Mutating a minibinder against the leucine-responsive regulatory protein of Roseivivax

The surface that the binder covered on the Roseivivax leucine-responsive regulatory protein consisted of one face of a helix, a neighbouring strand and the loops at either end of that strand. All structures and binding outcomes described here were computed, and none was measured in an experiment.

Target sequence: MLDDTDRRILRQYQAAPDLSGQDLAERAGVTATTLARRLERMRAEGVLRGTRAVIDWAALGYAVEVSLRVTLDKSQPQAFEDFAAAARAVPEVLEIQTFLGQVDVRLSVIARDLAHYQLLYREKLLALPHITDLEALMHIARVKYDESLPL

Starting binder, 90 residues: GYLTEEQARRRLRELAEQGKSVALKSNSREDLEVMDKINLAYVNIQEDLGITRYTIYQRDKAGKYYSLVSPGPETVSFEVVDGKLYEIDN

Predicted complex (target, then binder):
Amino acid sequence: MLDDTDRRILRQYQAAPDLSGQDLAERAGVTATTLARRLERMRAEGVLRGTRAVIDWAALGYAVEVSLRVTLDKSQPQAFEDFAAAARAVPEVLEIQTFLGQVDVRLSVIARDLAHYQLLYREKLLALPHITDLEALMHIARVKYDESLPL
Amino acid sequence: GYLTEEQARRRLRELAEQGKSVALKSNSREDLEVMDKINLAYVNIQEDLGITRYTIYQRDKAGKYYSLVSPGPETVSFEVVDGKLYEIDN
Repeated sequence: MLDDTDRRILRQYQAAPDLSGQDLAERAGVTATTLARRLERMRAEGVLRGTRAVIDWAALGYAVEVSLRVTLDKSQPQAFEDFAAAARAVPEVLEIQTFLGQVDVRLSVIARDLAHYQLLYREKLLALPHITDLEALMHIARVKYDESLPL
Repeated sequence: GYLTEEQARRRLRELAEQGKSVALKSNSREDLEVMDKINLAYVNIQEDLGITRYTIYQRDKAGKYYSLVSPGPETVSFEVVDGKLYEIDN
């Protein structure tokens, strides 16, 4: 169970994950020993799952972002599993979400430009198994590396 | 009749200048490459006119292929049949 001290530590850590242990302890209002013990416990309990690099894909030249809504042929008992496995293999697919209802899956997709997306769509996305309905909305903007992201 | 490549480009420029949306449809997967070329041409024409933000909607269902570029209140529709572009009236 997280207490108020744990929450203070996590707020400071999330806001500035590169802080030294000393700086983090100071901002959270705890001793370095208390910080270390609490972080170790939170890692052991699975509360603090780790850190990852966050990379701006626009800076890597990806100017197209697309949300695809997919409906699968559910008369096929392996439809979702086959689709998900194939979709995971497409590097430009960044996210696969499942739903209950009319739409079965949502994909988040990036591409360098419209021509790249058009080829990706025809060659890879339409080839994914068991699709009965595919609906896509994309926004295309000509911006510098950091202008297409909400800050 | 169908539009030649030159006629299509001229028509698309007229539509971009008027701020209209372009819809394409086809009943054949083989026409997707033609639809892609037309949509790319329209996007490039819009960019030449200084339009740098637009949306593309696509829907592919039951062998019917549809796209709409820069959704707005006025849409001009075209159909692709056997690789040839036809403008649809009303």

In the starting model, the binder's second helix lay against target L114, Q118 and R122, while its second strand paired with the target backbone at L134, A136 and M138. Each candidate was made from the best design so far, called the reference, and compared with it. All mutations were in the binder.

Candidate 1 changed D to P at position 36, in the second helix. The aspartate had formed a salt bridge with target R122 and rested against Q118, to which it also made a backbone hydrogen bond. Scoring the mutation suggested far poorer binding, and no reliable complex emerged. Proline removes the charge and tends to disrupt helices, and either effect could have been responsible.

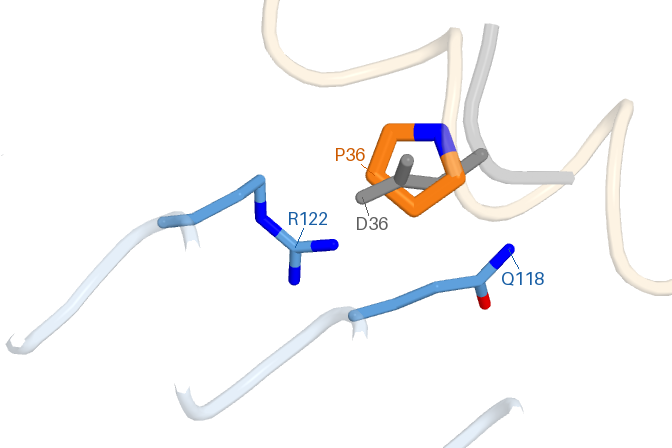
D to P at position 36, overlaid on the earlier pose, with the old side chain gray, the new one orange and target Q118 and R122 blue. Here and below, any dashes link polar atoms that lie close in one sampled model; some don't hold up in repeat predictions, and the text doesn't count them.

Candidate 2 changed D to E at position 48, in the second helix, and S to Y at position 67, in the third strand. Neither original residue had touched the target consistently. This variant was predicted to bind better and became the reference. Binder E48 stayed out of contact, and Y67 only grazed target Y121. Elsewhere, binder Y57 met target L137, binder A62 gained a backbone hydrogen bond with target T132, and binder D60 let go of target Y121. Longer strand pairing may have helped, but neither mutation could be credited alone.

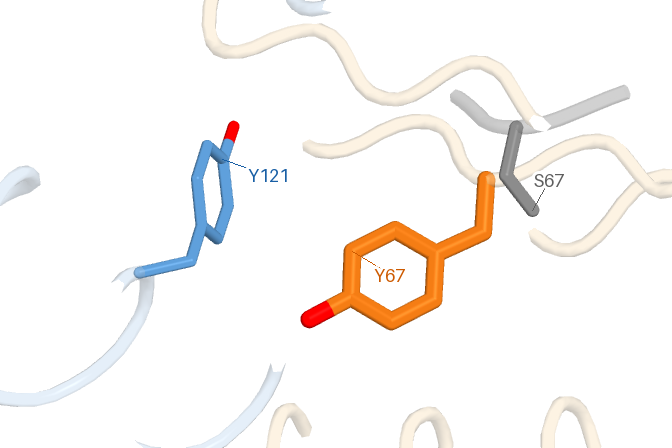
S to Y at position 67, beside target Y121.

Candidate 3 changed L to Q at position 32, in the second helix, and R to D at position 59, in the second strand. The leucine had leaned on target R122, and the arginine had paired with target D133 and lain against E135. This form was modelled to grip far less tightly and could not be placed with confidence. An aspartate facing two acidic residues was a plausible cause, although the lost leucine may also have mattered.

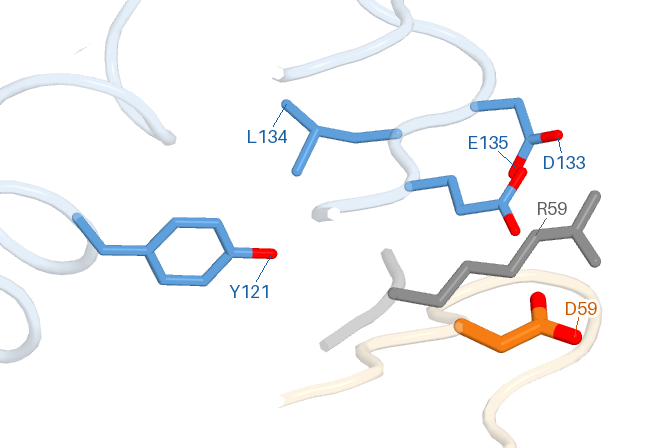
R to D at position 59, with target Y121, D133, L134 and E135.

Candidate 4 changed Q to M at position 58, in the second strand. The glutamine had hydrogen-bonded to target Y117, touched Y121 and paired with the backbone of A136. The calculation suggested far poorer binding, with no dependable pose. Methionine cannot replace the amide's hydrogen bond, but the contacts did not establish that as the cause.

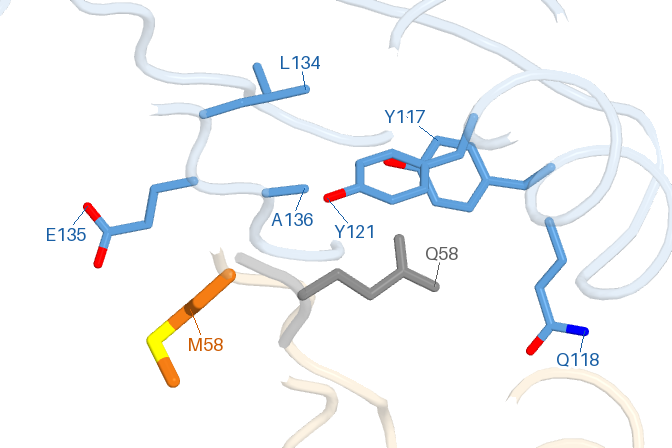
Q to M at position 58, overlaid on the earlier pose near target Y117, Y121 and A136.

Candidate 5 changed L to I at position 40, K to Y at position 61 and Y to W at position 65. The helix leucine had contacted target L114, while in the strands the lysine had touched target D133 and the tyrosine had brushed L126. Predicted binding was far worse, and the binder's placement was uncertain. A branched residue in the helix or extra bulk in the strands might have spoiled the fit.

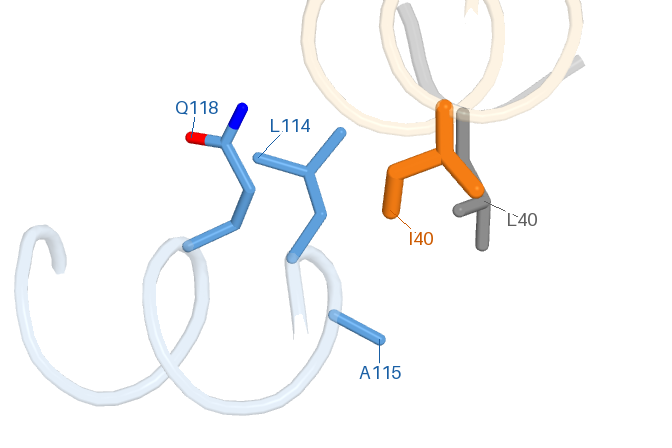
L to I at position 40, with target L114, A115 and Q118.

Candidate 6 changed R to G at position 29, I to V at position 56 and Q to M at position 58. The arginine, in the second helix, had bonded to the backbone of target R122 and touched L126. The strand isoleucine had sat against target L114 and M138, and the glutamine had reached Y117 and Y121. This form was expected to grip far less tightly, and it gave no trustworthy complex. The methionine had already been damaging alone, so the cost of the two smaller side chains remained unknown.

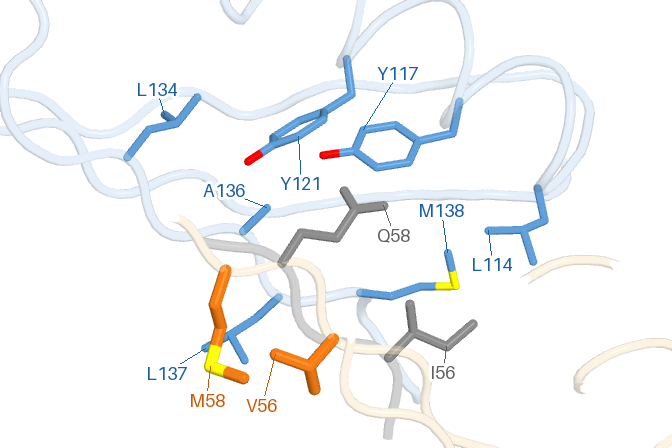
Q to M at position 58 and I to V at position 56, overlaid on the earlier pose near target L114, Y117, Y121 and M138.

Candidate 7 changed L to H at position 32 and L to F at position 40, replacing helix leucines that had touched target R122 and L114, respectively. Scoring the pair suggested far poorer binding. With no convincing pose, the contacts could not show which ring fitted badly.

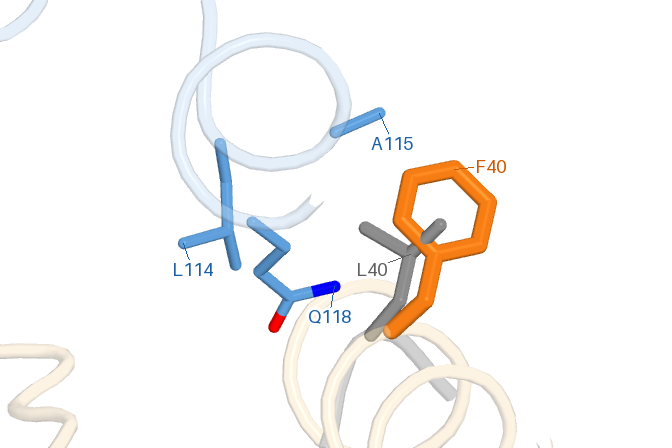
L to F at position 40, overlaid on the earlier pose near target L114, A115 and Q118.

Candidate 8 changed D to Y at position 60, in the second strand, where the aspartate had touched target L126 and paired with the backbone of L134. The variant was predicted to bind better and became the reference. The tyrosine kept those contacts and reached target I131 and T132. Binder R29 and Y65 engaged target L126 more fully and binder Q58 settled against target Y117, although binder A62 lost its backbone bond. An aromatic ring probably suited this largely nonpolar patch better than a carboxylate did.

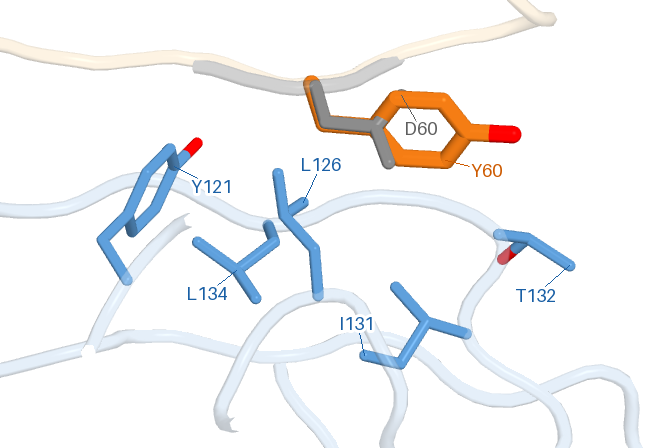
D to Y at position 60, with target L126, I131, T132 and L134.

Candidate 9 changed E to D at position 33, R to Q at position 59 and Y to W at position 60. The helix glutamate had touched target R122, the arginine had paired with D133, and the tyrosine had covered L126, I131 and T132. The modelled grip was far weaker. The tryptophan kept the tyrosine's contacts and the aspartate formed a salt bridge with target R122, but the glutamine offered target D133 and E135 hydrogen bonds without a countercharge. Binder R29 also left target L126. Losing the positive charge was a plausible cause, though it was not isolated.

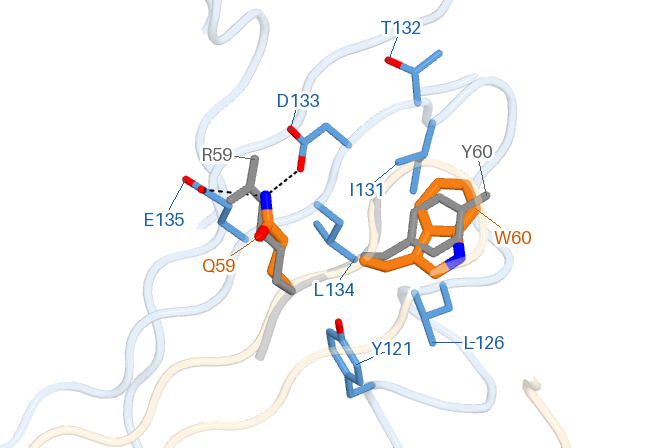
Y to W at position 60 and R to Q at position 59, with target L126, I131, D133 and E135.

Candidate 10 changed L to F at position 32 and D to Y at position 36. Both original residues had engaged target R122, and the aspartate had also held Q118. The calculation pointed to far poorer binding. The phenylalanine spread over target Y121, R122 and L126, and the tyrosine touched Q118 and R122 without the aspartate's polar bonds. Binder E33 took up a salt bridge with target R122, but binder R29 moved close to that same positive charge, and binder L40 left target L114. The larger rings may have unseated the helix.

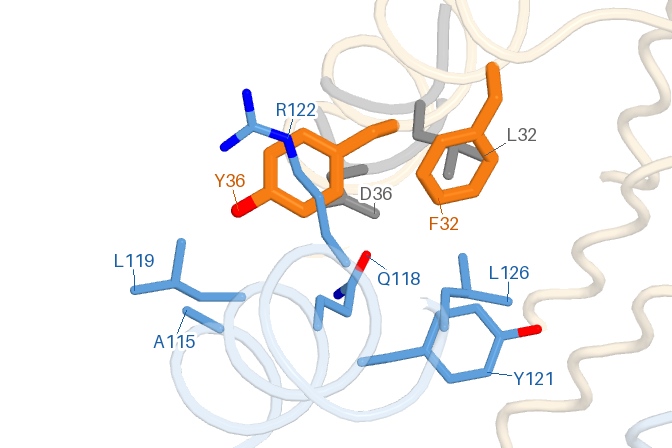
D to Y at position 36 and L to F at position 32, with target Q118, Y121, R122 and L126.

Candidate 11 changed Q to E at position 18, a first-helix site with no lasting target contact. Predicted binding was about the same, and the reference was kept. The glutamate also stayed clear of the target, which probably explained the result.

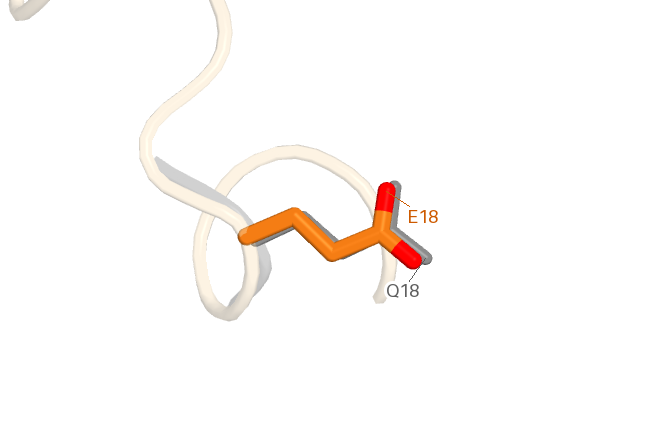
Q to E at position 18, with no target residue near enough to draw.

Candidate 12 changed K to R at position 25, in the first strand and off the interface, and Y to F at position 60, which had covered target L126, I131 and T132. This form was expected to grip about as tightly and was not adopted. The arginine found no steady partner, while the phenylalanine reproduced the tyrosine's contacts, suggesting that the ring mattered more than its hydroxyl.

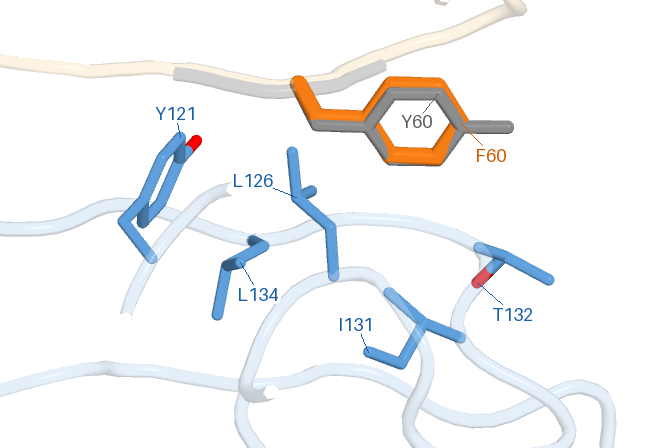
Y to F at position 60, with target L126, I131, T132 and L134.

Candidate 13 changed Y to Q at position 57 and Q to F at position 58. The tyrosine had bonded to target E135 and touched L137, and the glutamine had bonded to Y117 and touched Y121. Scoring suggested essentially unchanged binding, so the reference stood. Both side-chain hydrogen bonds disappeared, but the new glutamine still touched target L137, and the phenylalanine nestled among L114, Y117, Q118, Y121, A136 and M138. Broader packing may have offset the lost bonds.

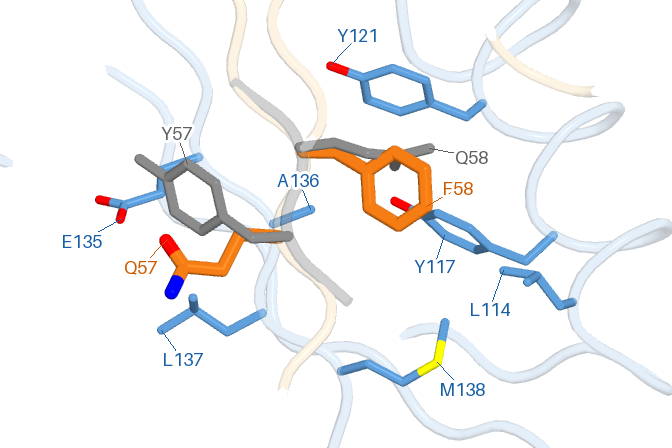
Q to F at position 58 and Y to Q at position 57, with target L114, Y117, Y121, E135 and L137.

Candidate 14 changed R to L at position 29, L to F at position 40 and Q to A at position 58. The arginine had bonded to the target backbone at R122 and L126, the leucine had met L114, and the glutamine had contacted Y117 and Y121. The variant was predicted to bind about the same and was set aside. The new leucine skimmed target L126, the phenylalanine kept L114, and the alanine kept Y121 and the backbone pairing. The bond to Y117 thus seemed dispensable here, leaving the earlier methionine result unexplained.

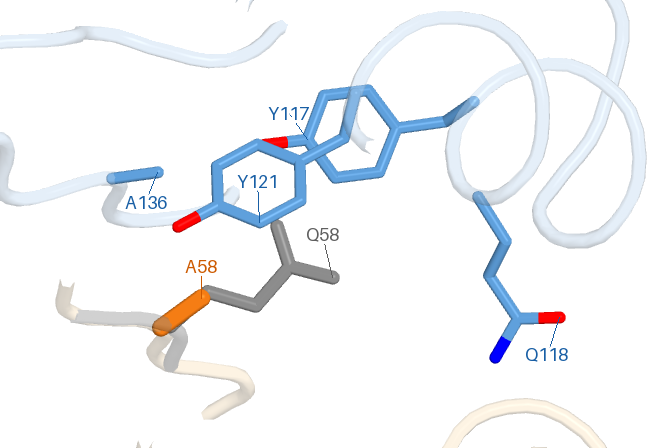
Q to A at position 58, with target Y117, Q118, Y121 and A136.

Candidate 15 changed L to H at position 32, where the leucine had rested on target R122. This form was modelled to hold far less tightly. The histidine touched target Y121 and R122, but binder R29 lost its contacts with target R122 and L126. Because that binder arginine had seemed replaceable, a poor fit of the polar ring itself was the likelier explanation.

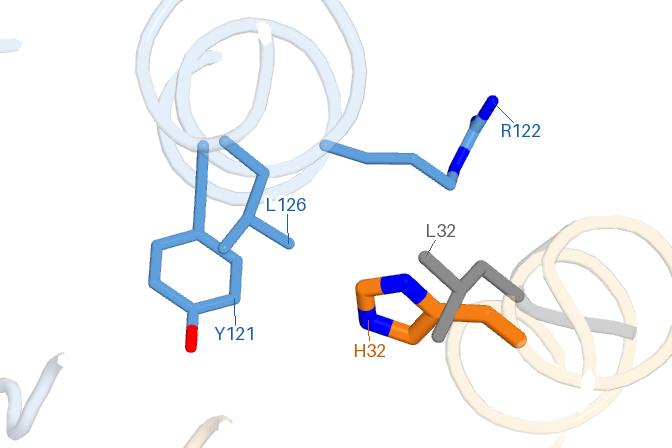
L to H at position 32, with target Y121, R122 and L126.

Candidate 16 changed R to Y at position 29, N to E at position 39 and R to D at position 53. Binder R29 had bonded to the target backbone at R122 and L126, the helix asparagine had bonded to target Q118, and the loop arginine had lacked a stable partner. Scoring suggested better binding, and this became the reference. The tyrosine lay against target R122 and bonded to its backbone, the glutamate kept the bond to Q118, and the aspartate just reached I140. Less positive charge near target R122 may have helped, but the contributions could not be separated.

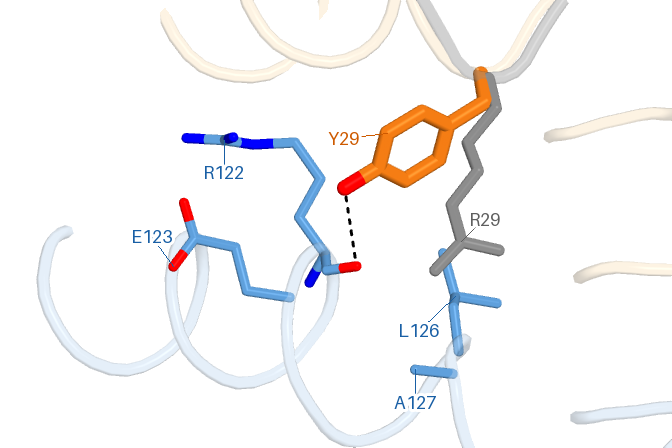
R to Y at position 29, with target R122, E123, L126 and A127.

Candidate 17 changed L to I at position 32, Y to D at position 54 and Y to F at position 60. The leucine had touched target R122, the loop tyrosine had grazed I140, and the strand tyrosine had covered L126 and I131. Predicted binding was far worse. The isoleucine contacted target R122 and L126, but neither other new residue held a steady contact, and the bonds to target L134 and Y117 were lost. Since phenylalanine had been tolerated earlier, the other mutations may have shifted the binder.

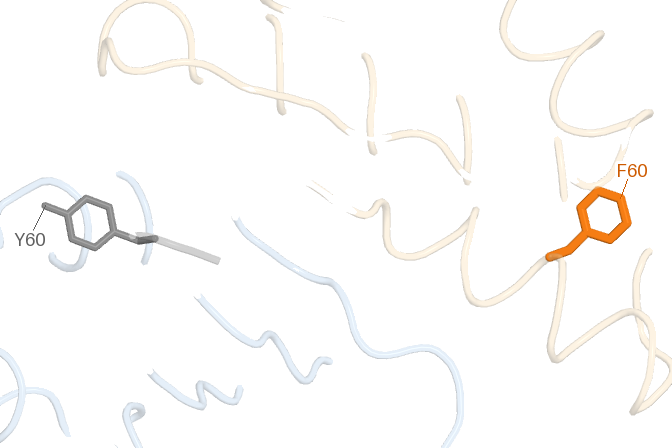
Y to F at position 60, with the old binder overlaid on the new pose and no target residue near enough to draw.

The best design was candidate 16, predicted to bind far better than the start. It carried D to E at position 48, S to Y at position 67, D to Y at position 60, R to Y at position 29, N to E at position 39 and R to D at position 53.

Final sequence: GYLTEEQARRRLRELAEQGKSVALKSNSYEDLEVMDKIELAYVNIQEELGITDYTIYQRYKAGKYYYLVSPGPETVSFEVVDGKLYEIDN

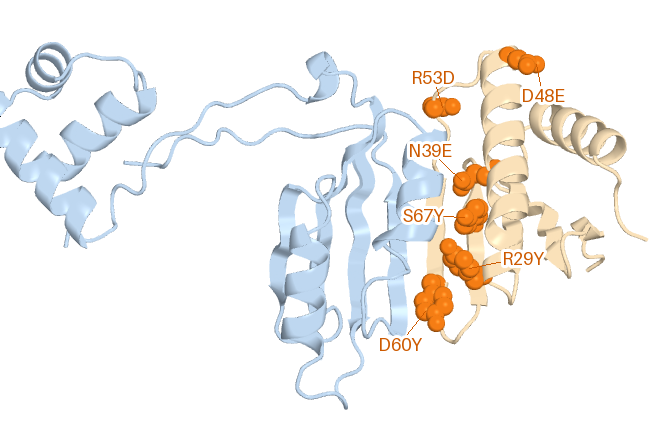
The final complex, with the target pale blue, the binder pale orange and side chains that differ from the start as orange spheres.

Overall, the predictions favored a binder strand paired with the target backbone at L134, A136 and M138. Along it, the clearest gain came from tyrosine at position 60, facing target L126 and I131, where phenylalanine served in one setting. The best design also kept a nonpolar I56 against target L114 and M138, and a positive R59 beside target D133 and E135. Binder position 58 accepted glutamine and, alongside other mutations, phenylalanine or alanine.

On the binder helix, the predictions favored leucine at position 32 and aspartate at position 36 against target R122, with nonpolar residues at positions 40 and 43 over target L114. Tyrosine at position 29 and glutamate at position 39 were favored only as part of a group. The models argued against proline at position 36, histidine at position 32 and methionine at position 58, each tested alone. Every candidate that replaced binder L32 or R59 was also predicted to bind far worse, even when the new side chain touched more of the target, although most of those candidates carried other mutations too.